# Replacements in a minibinder against CyaY

Our target is the iron-sulfur cluster assembly protein CyaY from Moritella.

Target sequence: MTDSEFHQQVDELLISFEEIIDDSDVELDYENSNSILTLYCRDGSQIILNKQTPLHQIWVATKTNGHHFELIHDVWVDNRTQQVLSAVLTDAVKNQGGENVSF

Starting binder: QHTRLRGVKLSEEQRELISLFRNLFRAISDAIAVIRKRIAESGDFSEEEKEKLYDALDELYGMAAAIYMNFVAIVRSN

Modelled complex:
Amino acid sequence: MTDSEFHQQVDELLISFEEIIDDSDVELDYENSNSILTLYCRDGSQIILNKQTPLHQIWVATKTNGHHFELIHDVWVDNRTQQVLSAVLTDAVKNQGGENVSF
Amino acid sequence: QHTRLRGVKLSEEQRELISLFRNLFRAISDAIAVIRKRIAESGDFSEEEKEKLYDALDELYGMAAAIYMNFVAIVRSN
């Protein structure tokens, strides 16, 4: 995967997350600036997603954990924990504010 | 840039300051990733040494994220 393909895939993924939030009734503000997507959770904490181009990874910081996701067979997986990005994000939003949205 | 901010009004000065901290966090995160890649590609470290270095870099990332998150929370609470 080239750096350009990585950027395109991740940019499209982050837009899809924003669209999921927009289509929901959840109270979850977000901002995507300088290739960082910040989710503003109801408990006043955040979730941060940013690209790491040298590694072709998405890095995610939740209130409690940091994760590094890589693309394995079309799924973004944390190789240390075997957790899937969509599930981690869904769980973090619920844990940090009680909102239920499935990514 | 895509933004959805319900019921939160930030002054231009507040938005500018948040942007500066975001840029700082991004720079730190990018530097960590470059260093991690250089360590991974190096033949000078054992696997045990690499894991210790990765743990230190993960700690630094978490600290940088926490600082950024705390600052944003303070600005948005005003």

All the structures and binding effects we discuss are computed, and none has been tested by experiment.

## Design 1: R4W+A73L

Once the R4W+A73L variant is adopted, the binder is predicted to hold the target more loosely. Arg4, on the binder's short strand, forms a salt bridge with target Asp22, hydrogen-bonds to the backbone of Ile21 and Val26, and pairs backbone to backbone with Tyr30. Tryptophan keeps none of this, and neighboring strand contacts go too. Leu73 in binder helix 2 reaches target Gly44, apparently small compensation. The starting binder remains our incumbent, the best so far.

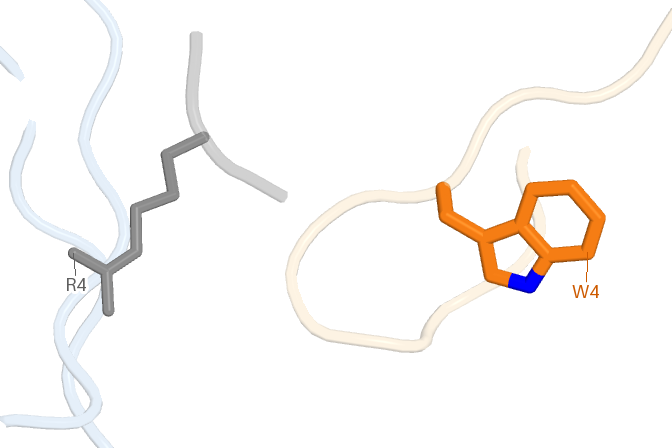
R4W, with the old binder laid onto the new pose, the old side chain gray and the new one orange; target residues, blue in the close-ups, are too distant to appear here. Throughout, dashed lines are the polar contacts of just the one model drawn; the text follows the consensus of the predictions, so the two can differ.

## Design 2: T3V+N23D

If we introduce T3V+N23D, the prediction is roughly steady binding. Both replacements preserve shape: strand residue Val3 rests against target Glu31 as threonine does, and Asp23 in helix 1 inherits the hydrogen bond to target Asn34. We keep the incumbent.

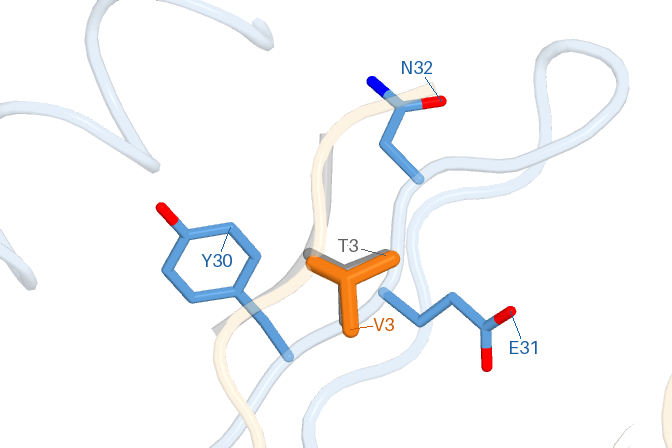
T3V beside target Tyr30, Glu31 and Asn32.

## Design 3: F25I+R26N+K37F

Owing to F25I+R26N+K37F, the complex is expected to weaken sharply. In the incumbent's helix 1, Phe25 lies against target Ile36 and Ile48, Arg26 bonds to the backbone of target Asn34 and Ser35, and Lys37 meets target Pro54. The variant cannot be placed reliably, so we cannot tell which replacement matters most.

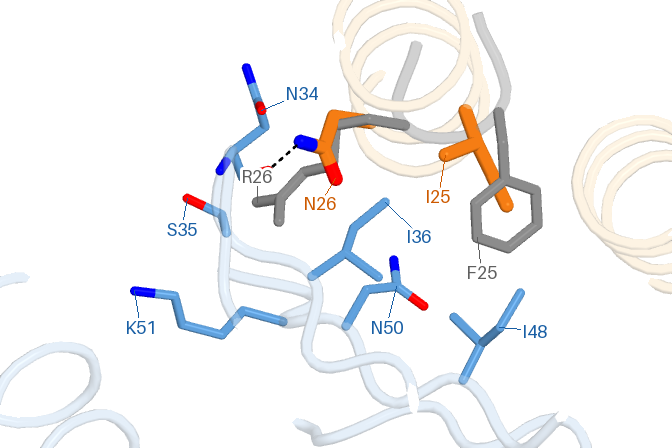
R26N and F25I near target Asn34, Ser35, Ile36 and Ile48.

## Design 4: R4E+A33S+R76V

With R4E+A33S+R76V in place, the binder's modelled grip loosens. Glu4 loses the arginine's network, plausibly because an acid suits target Asp22 poorly. Val76 in helix 2 gives up a salt bridge to target Asp29 and contact with Tyr40. Ser33 in helix 1 gains a hydrogen bond to target Gln52 but leaves Trp59. The incumbent stands.

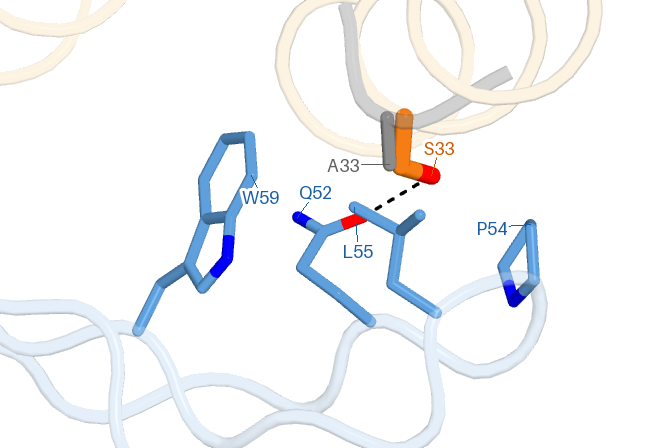
A33S among target Gln52, Pro54, Leu55 and Trp59.

## Design 5: R4I+A33L

If we make R4I+A33L, we see far looser predicted binding. There is no dependable structure to inspect. Isoleucine cannot supply Arg4's charge, and leucine may be too bulky where binder Ala33 nestles against target Gln52, Pro54 and Trp59.

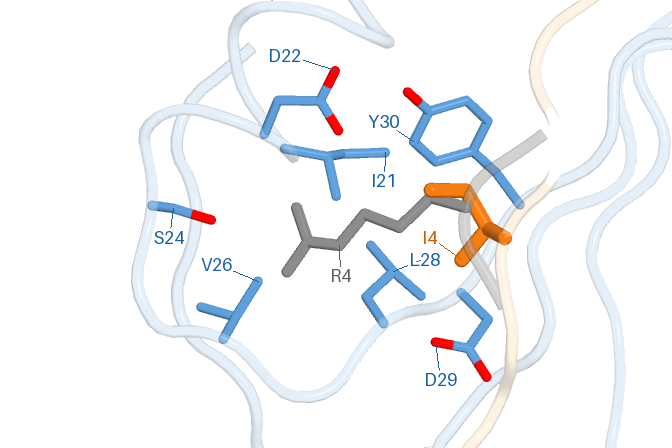
R4I with target Ile21, Asp22, Val26 and Tyr30.

## Design 6: R4I+R26E+V72R

R4I+R26E+V72R weakens the modelled complex. Ile4 finds no lasting partner, and Glu26 stays against target Ile36 but loses the backbone hydrogen bonds. Arg72 in helix 2 trades valine's contacts with target Tyr40 and Gln46 for a salt bridge to Glu31. Notice that a new salt bridge need not rescue a design; we leave this one behind.

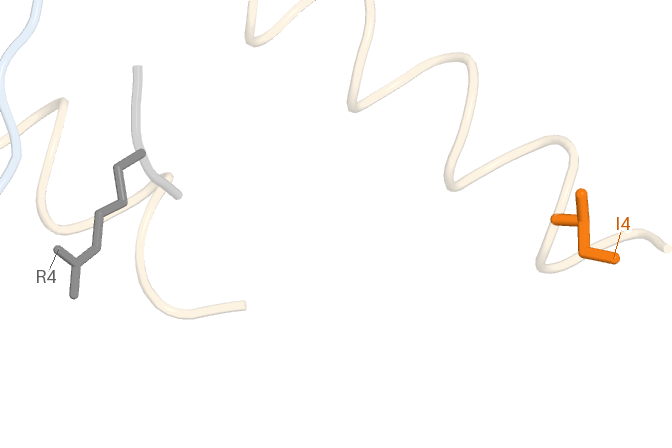
R4I, with the old binder laid onto the new pose and no target residue near enough to draw.

## Design 7: R4N+Y68H+R76E

Once we adopt R4N+Y68H+R76E, the binder is expected to attach more loosely. Asn4 only grazes the target, and the smaller His68 in helix 2 nearly loses target Ile48. Glu76 reverses the charge that paired with target Asp29. All three shed contacts, and the incumbent stays.

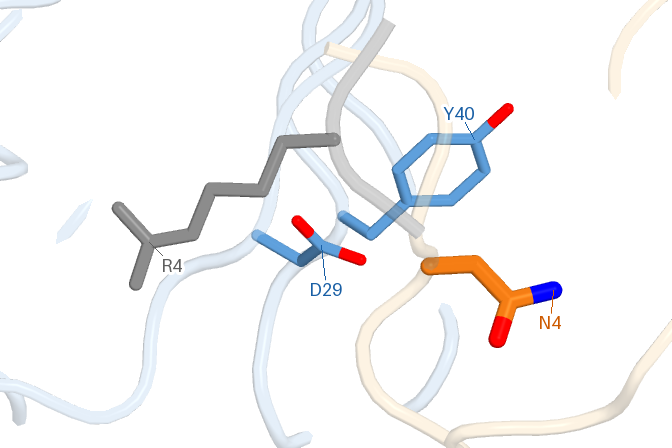
R4N near target Asp29 and Tyr40, with the old binder laid onto the new pose.

## Design 8: R22N+S29Q

If we introduce R22N+S29Q, both in helix 1, the prediction is looser binding. Asparagine seems too short to replace Arg22, and it lacks the charge: the salt bridge to target Glu31 and hydrogen bond to Ser33 vanish. Binder Ser29 bonds to target Asn50 and Gln52, whereas the longer glutamine keeps only Asn50. Neither replacement goes forward.

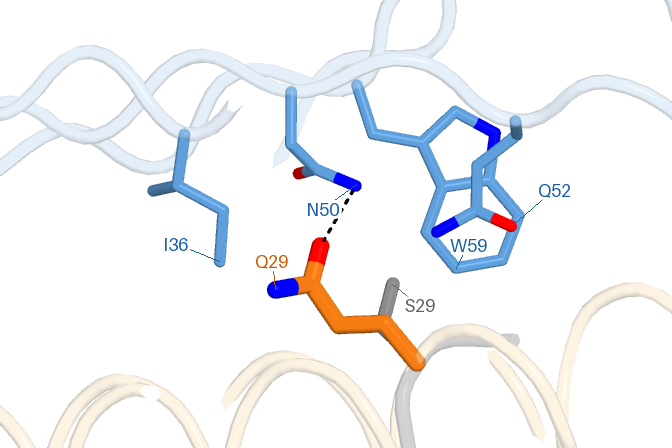
S29Q among target Ile36, Asn50, Gln52 and Trp59.

## Design 9: R6A+S29T

Owing to R6A+S29T, the modelled complex strengthens. Binder loop residue 6 bonds to target Asp29 through its backbone, which alanine does too. Thr29 retains serine's hydrogen bonds and adds contact with target Trp59, presumably through its extra methyl. In helix 2, binder Tyr61 shifts its hydrogen bond from target Asn50 to the Val60 backbone. The pair becomes our incumbent, with the credit shared.

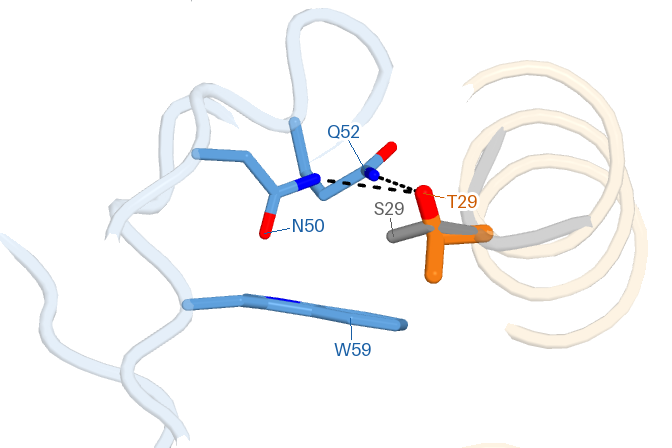
S29T beside target Asn50, Gln52 and Trp59.

## Design 10: D30N+A33Y

In the D30N+A33Y variant, the binder is predicted to hold far more loosely. Asp30 in helix 1 only brushes target Lys51 and Gln52, while Ala33 sits snugly against Gln52, Pro54 and Trp59. Crowding by tyrosine would echo the leucine design, but without a trustworthy structure that remains an inference.

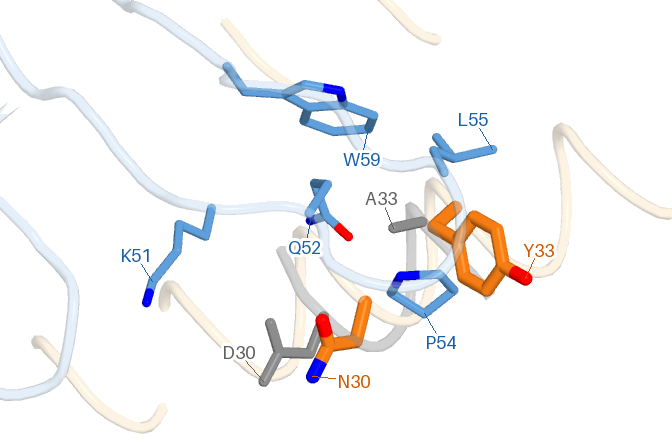
A33Y and D30N near target Lys51, Gln52, Pro54 and Trp59.

## Design 11: Y61F+M69S

If we make Y61F+M69S in helix 2, predicted binding becomes much looser. Phe61 still covers target Trp59 and His68 but, lacking a hydroxyl, loses the bonds to the backbone of Val60 and Ala61. Ser69 keeps its backbone bond to target Gln46 yet abandons methionine's packing against Gln46, Ile48 and Ala61. Either loss could be costly, and we keep the incumbent.

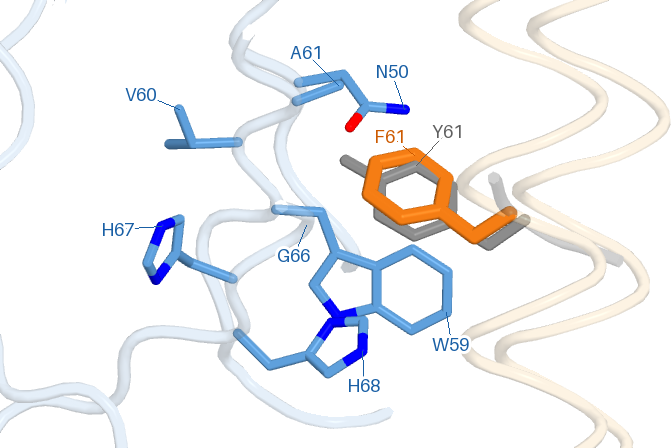
Y61F against target Trp59, Val60, Ala61, Gly66 and His68.

## Design 12: Q1T+Y61I

Q1T+Y61I greatly weakens the computed complex. At the tip of the binder's strand, Thr1 lets go of target Ser33. Ile61 retains only target Trp59, losing His68 and the backbone hydrogen bonds. We drop this design too, suspecting that the site favors both tyrosine's ring and its hydroxyl.

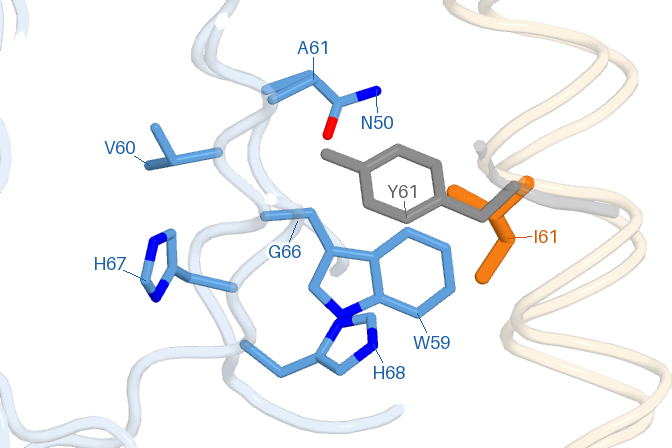
Y61I with target Trp59, Val60, Ala61 and His68.

## Design 13: L5M+R26F+I32A

Once L5M+R26F+I32A is adopted, the binder's predicted hold slackens. Loop residue Met5 still meets target Tyr40, and Ala32 in helix 1 still reaches target Trp59, though with less surface to offer. The clearest loss is at Phe26, whose ring cannot replace arginine's hydrogen bond to the target Asn34 backbone. The incumbent remains.

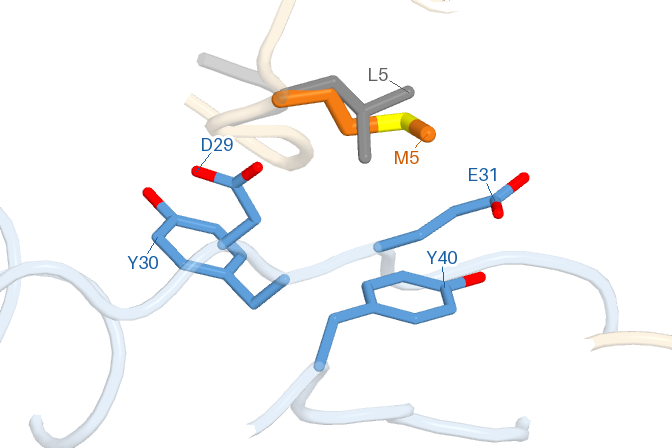
L5M near target Asp29, Tyr30, Glu31 and Tyr40.

## Design 14: T3V+A6L+E16Q

If we introduce T3V+A6L+E16Q, we expect looser binding. Val3 keeps target Glu31, Leu6 keeps its backbone bond and adds side-chain contact with target Asp29, and position 16 in helix 1 has no regular partner either way. Binder Tyr68 loses a hydrogen bond to target Thr38, but the contacts do not really explain this result. Nothing is carried forward.

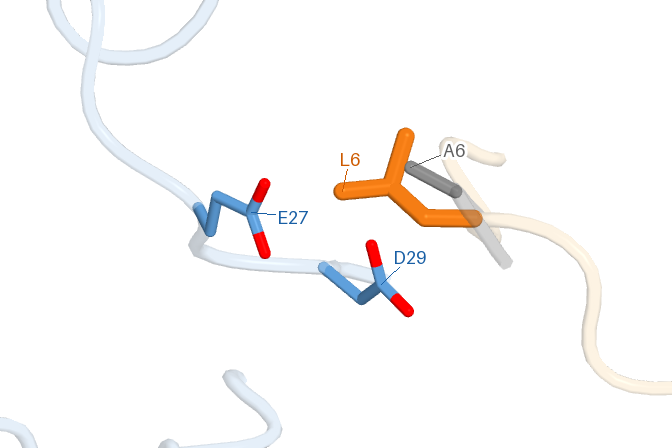
A6L beside target Glu27 and Asp29.

## Design 15: N23D+E51R

Owing to N23D+E51R, the complex is predicted to strengthen. Asp23 preserves the hydrogen bond to target Asn34, and position 51 in helix 2 makes no persistent contact before or after. Elsewhere, binder Arg36 reaches target Trp59 and binder Tyr61 reaches target Gly66. N23D appeared in a design with steady predicted binding, so perhaps Arg51 helps through its charge toward this acidic target, although that is unproven. Both enter the incumbent.

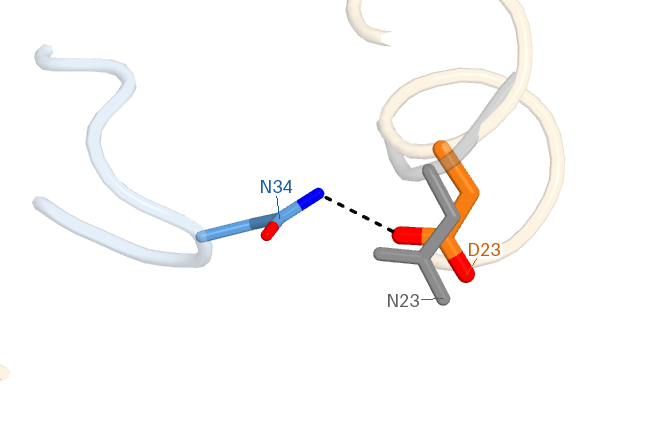
N23D next to target Asn34.

## Design 16: D30L+Y61P

With D30L+Y61P, the binder is expected to hold much more loosely, and no credible pose emerges. Leucine cannot make the hydrogen bond that binder Asp30 now forms with target Gln52. Proline removes Tyr61's ring and hydroxyl and may also distort helix 2.

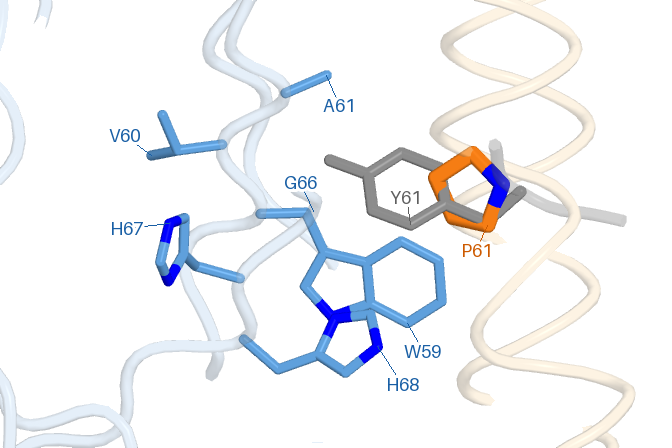
Y61P near target Trp59, Val60, Ala61 and His68, with the variant laid onto the earlier design's pose.

## Design 17: R26K+T29S

If we try R26K+T29S, modelled binding is far looser. Lys26 lies against target Asn34 and Ile36 without arginine's hydrogen bond. Ser29 keeps its polar partners but loses target Trp59, as does binder Ala33, and binder Asp30 releases target Gln52. Even conservative replacements can cost a great deal together, so the incumbent stays.

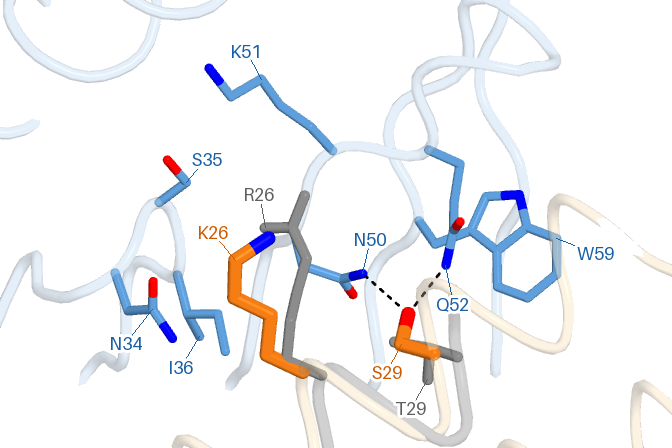
T29S and R26K with target Asn34, Ile36, Asn50, Gln52 and Trp59.

## Design 18: A40K+Y68M+V72T

A40K+Y68M+V72T strengthens the predicted complex. Met68 gives up tyrosine's hydrogen bond to target Thr38 but spans both Ile36 and Ile48, suggesting that a flexible nonpolar chain suits this patch. Thr72 exchanges valine's packing for a hydrogen bond to target Gln46. Lys40 in helix 1 has no stable partner, while binder Ser19 gains a bond to target Asn34. All three join the incumbent, their separate effects unresolved.

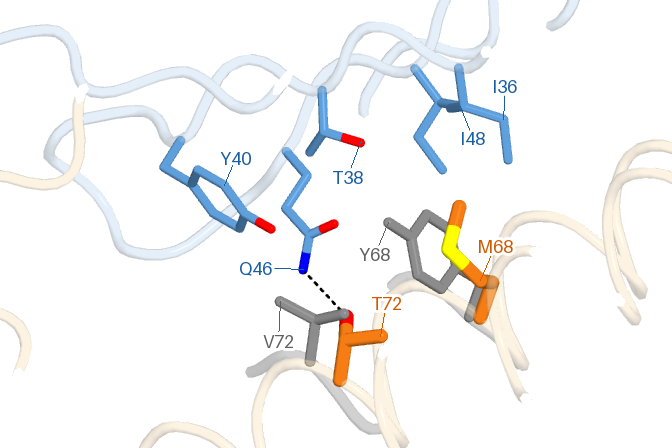
Y68M and V72T facing target Ile36, Thr38, Tyr40, Gln46 and Ile48.

## Design 19: T3F+T29L

Once T3F+T29L is adopted, the binder is predicted to attach far more loosely, with no reliable placement. Phenylalanine adds bulk where binder Thr3 meets target Glu31. Leucine removes the hydroxyl at binder position 29, beside target Asn50 and Gln52, and may crowd that site. We retain the incumbent.

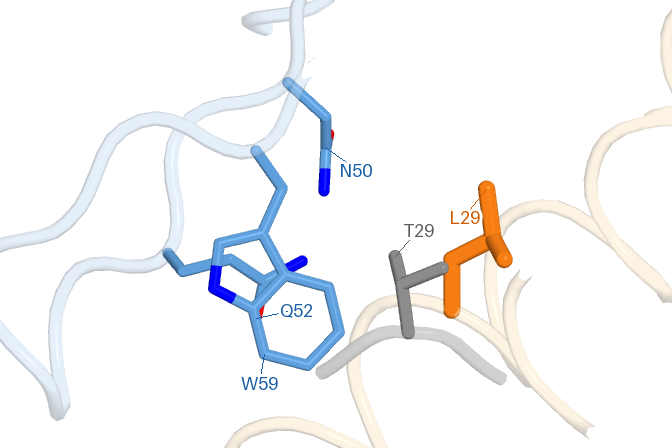
T29L beside target Asn50, Gln52 and Trp59.

## The final binder

The best overall is design 18, carrying R6A+N23D+S29T+A40K+E51R+Y68M+V72T. Its interface is modelled with confidence, and it is predicted to bind far more tightly than the starting binder.

Final sequence: QHTRLAGVKLSEEQRELISLFRDLFRAITDAIAVIRKRIKESGDFSEEEKRKLYDALDELYGMAAAIMMNFTAIVRSN

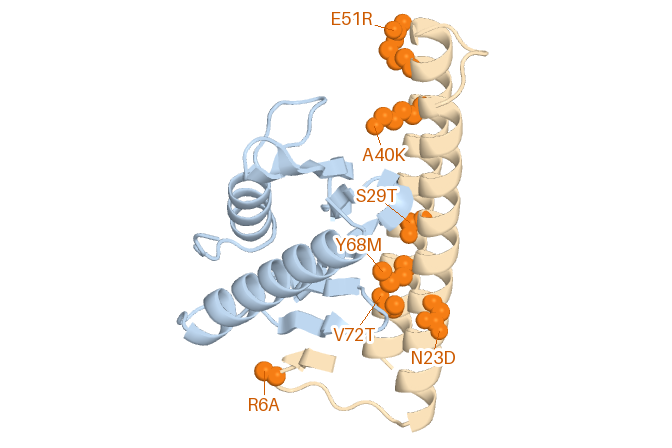
The whole final complex, with the target pale blue, the binder pale orange and side chains that differ from the start as orange spheres.

## What CyaY wants from a binder

Most replacements come in groups, so we read these preferences as inferences. First, the predictions favor a short strand paired with target Tyr30 and Asn32, anchored by binder Arg4 at target Asp22. Every design that replaces this arginine fares worse. Binder position 6 works through its backbone, and alanine suffices.

Along helix 1, they favor arginines at 22 and 26 to hydrogen-bond with the target's stretch from Glu31 to Ile36, with Phe25 over target Ile36 and Ile48. Position 29 suits threonine, which combines bonds to target Asn50 and Gln52 with contact to Trp59. Position 33 appears best kept small.

Along helix 2, they favor Tyr61, with its ring against target Trp59 and His68 and its hydroxyl available to the target backbone. Methionines at 68 and 69 cover the nonpolar patch around target Ile48, and Thr72 bonds to target Gln46.

The predictions argue against bulky side chains at binder positions 29 and 33, against giving up Tyr61, and against removing the arginines that engage the target's acids and backbone, where even a design with lysine at 26 falls short.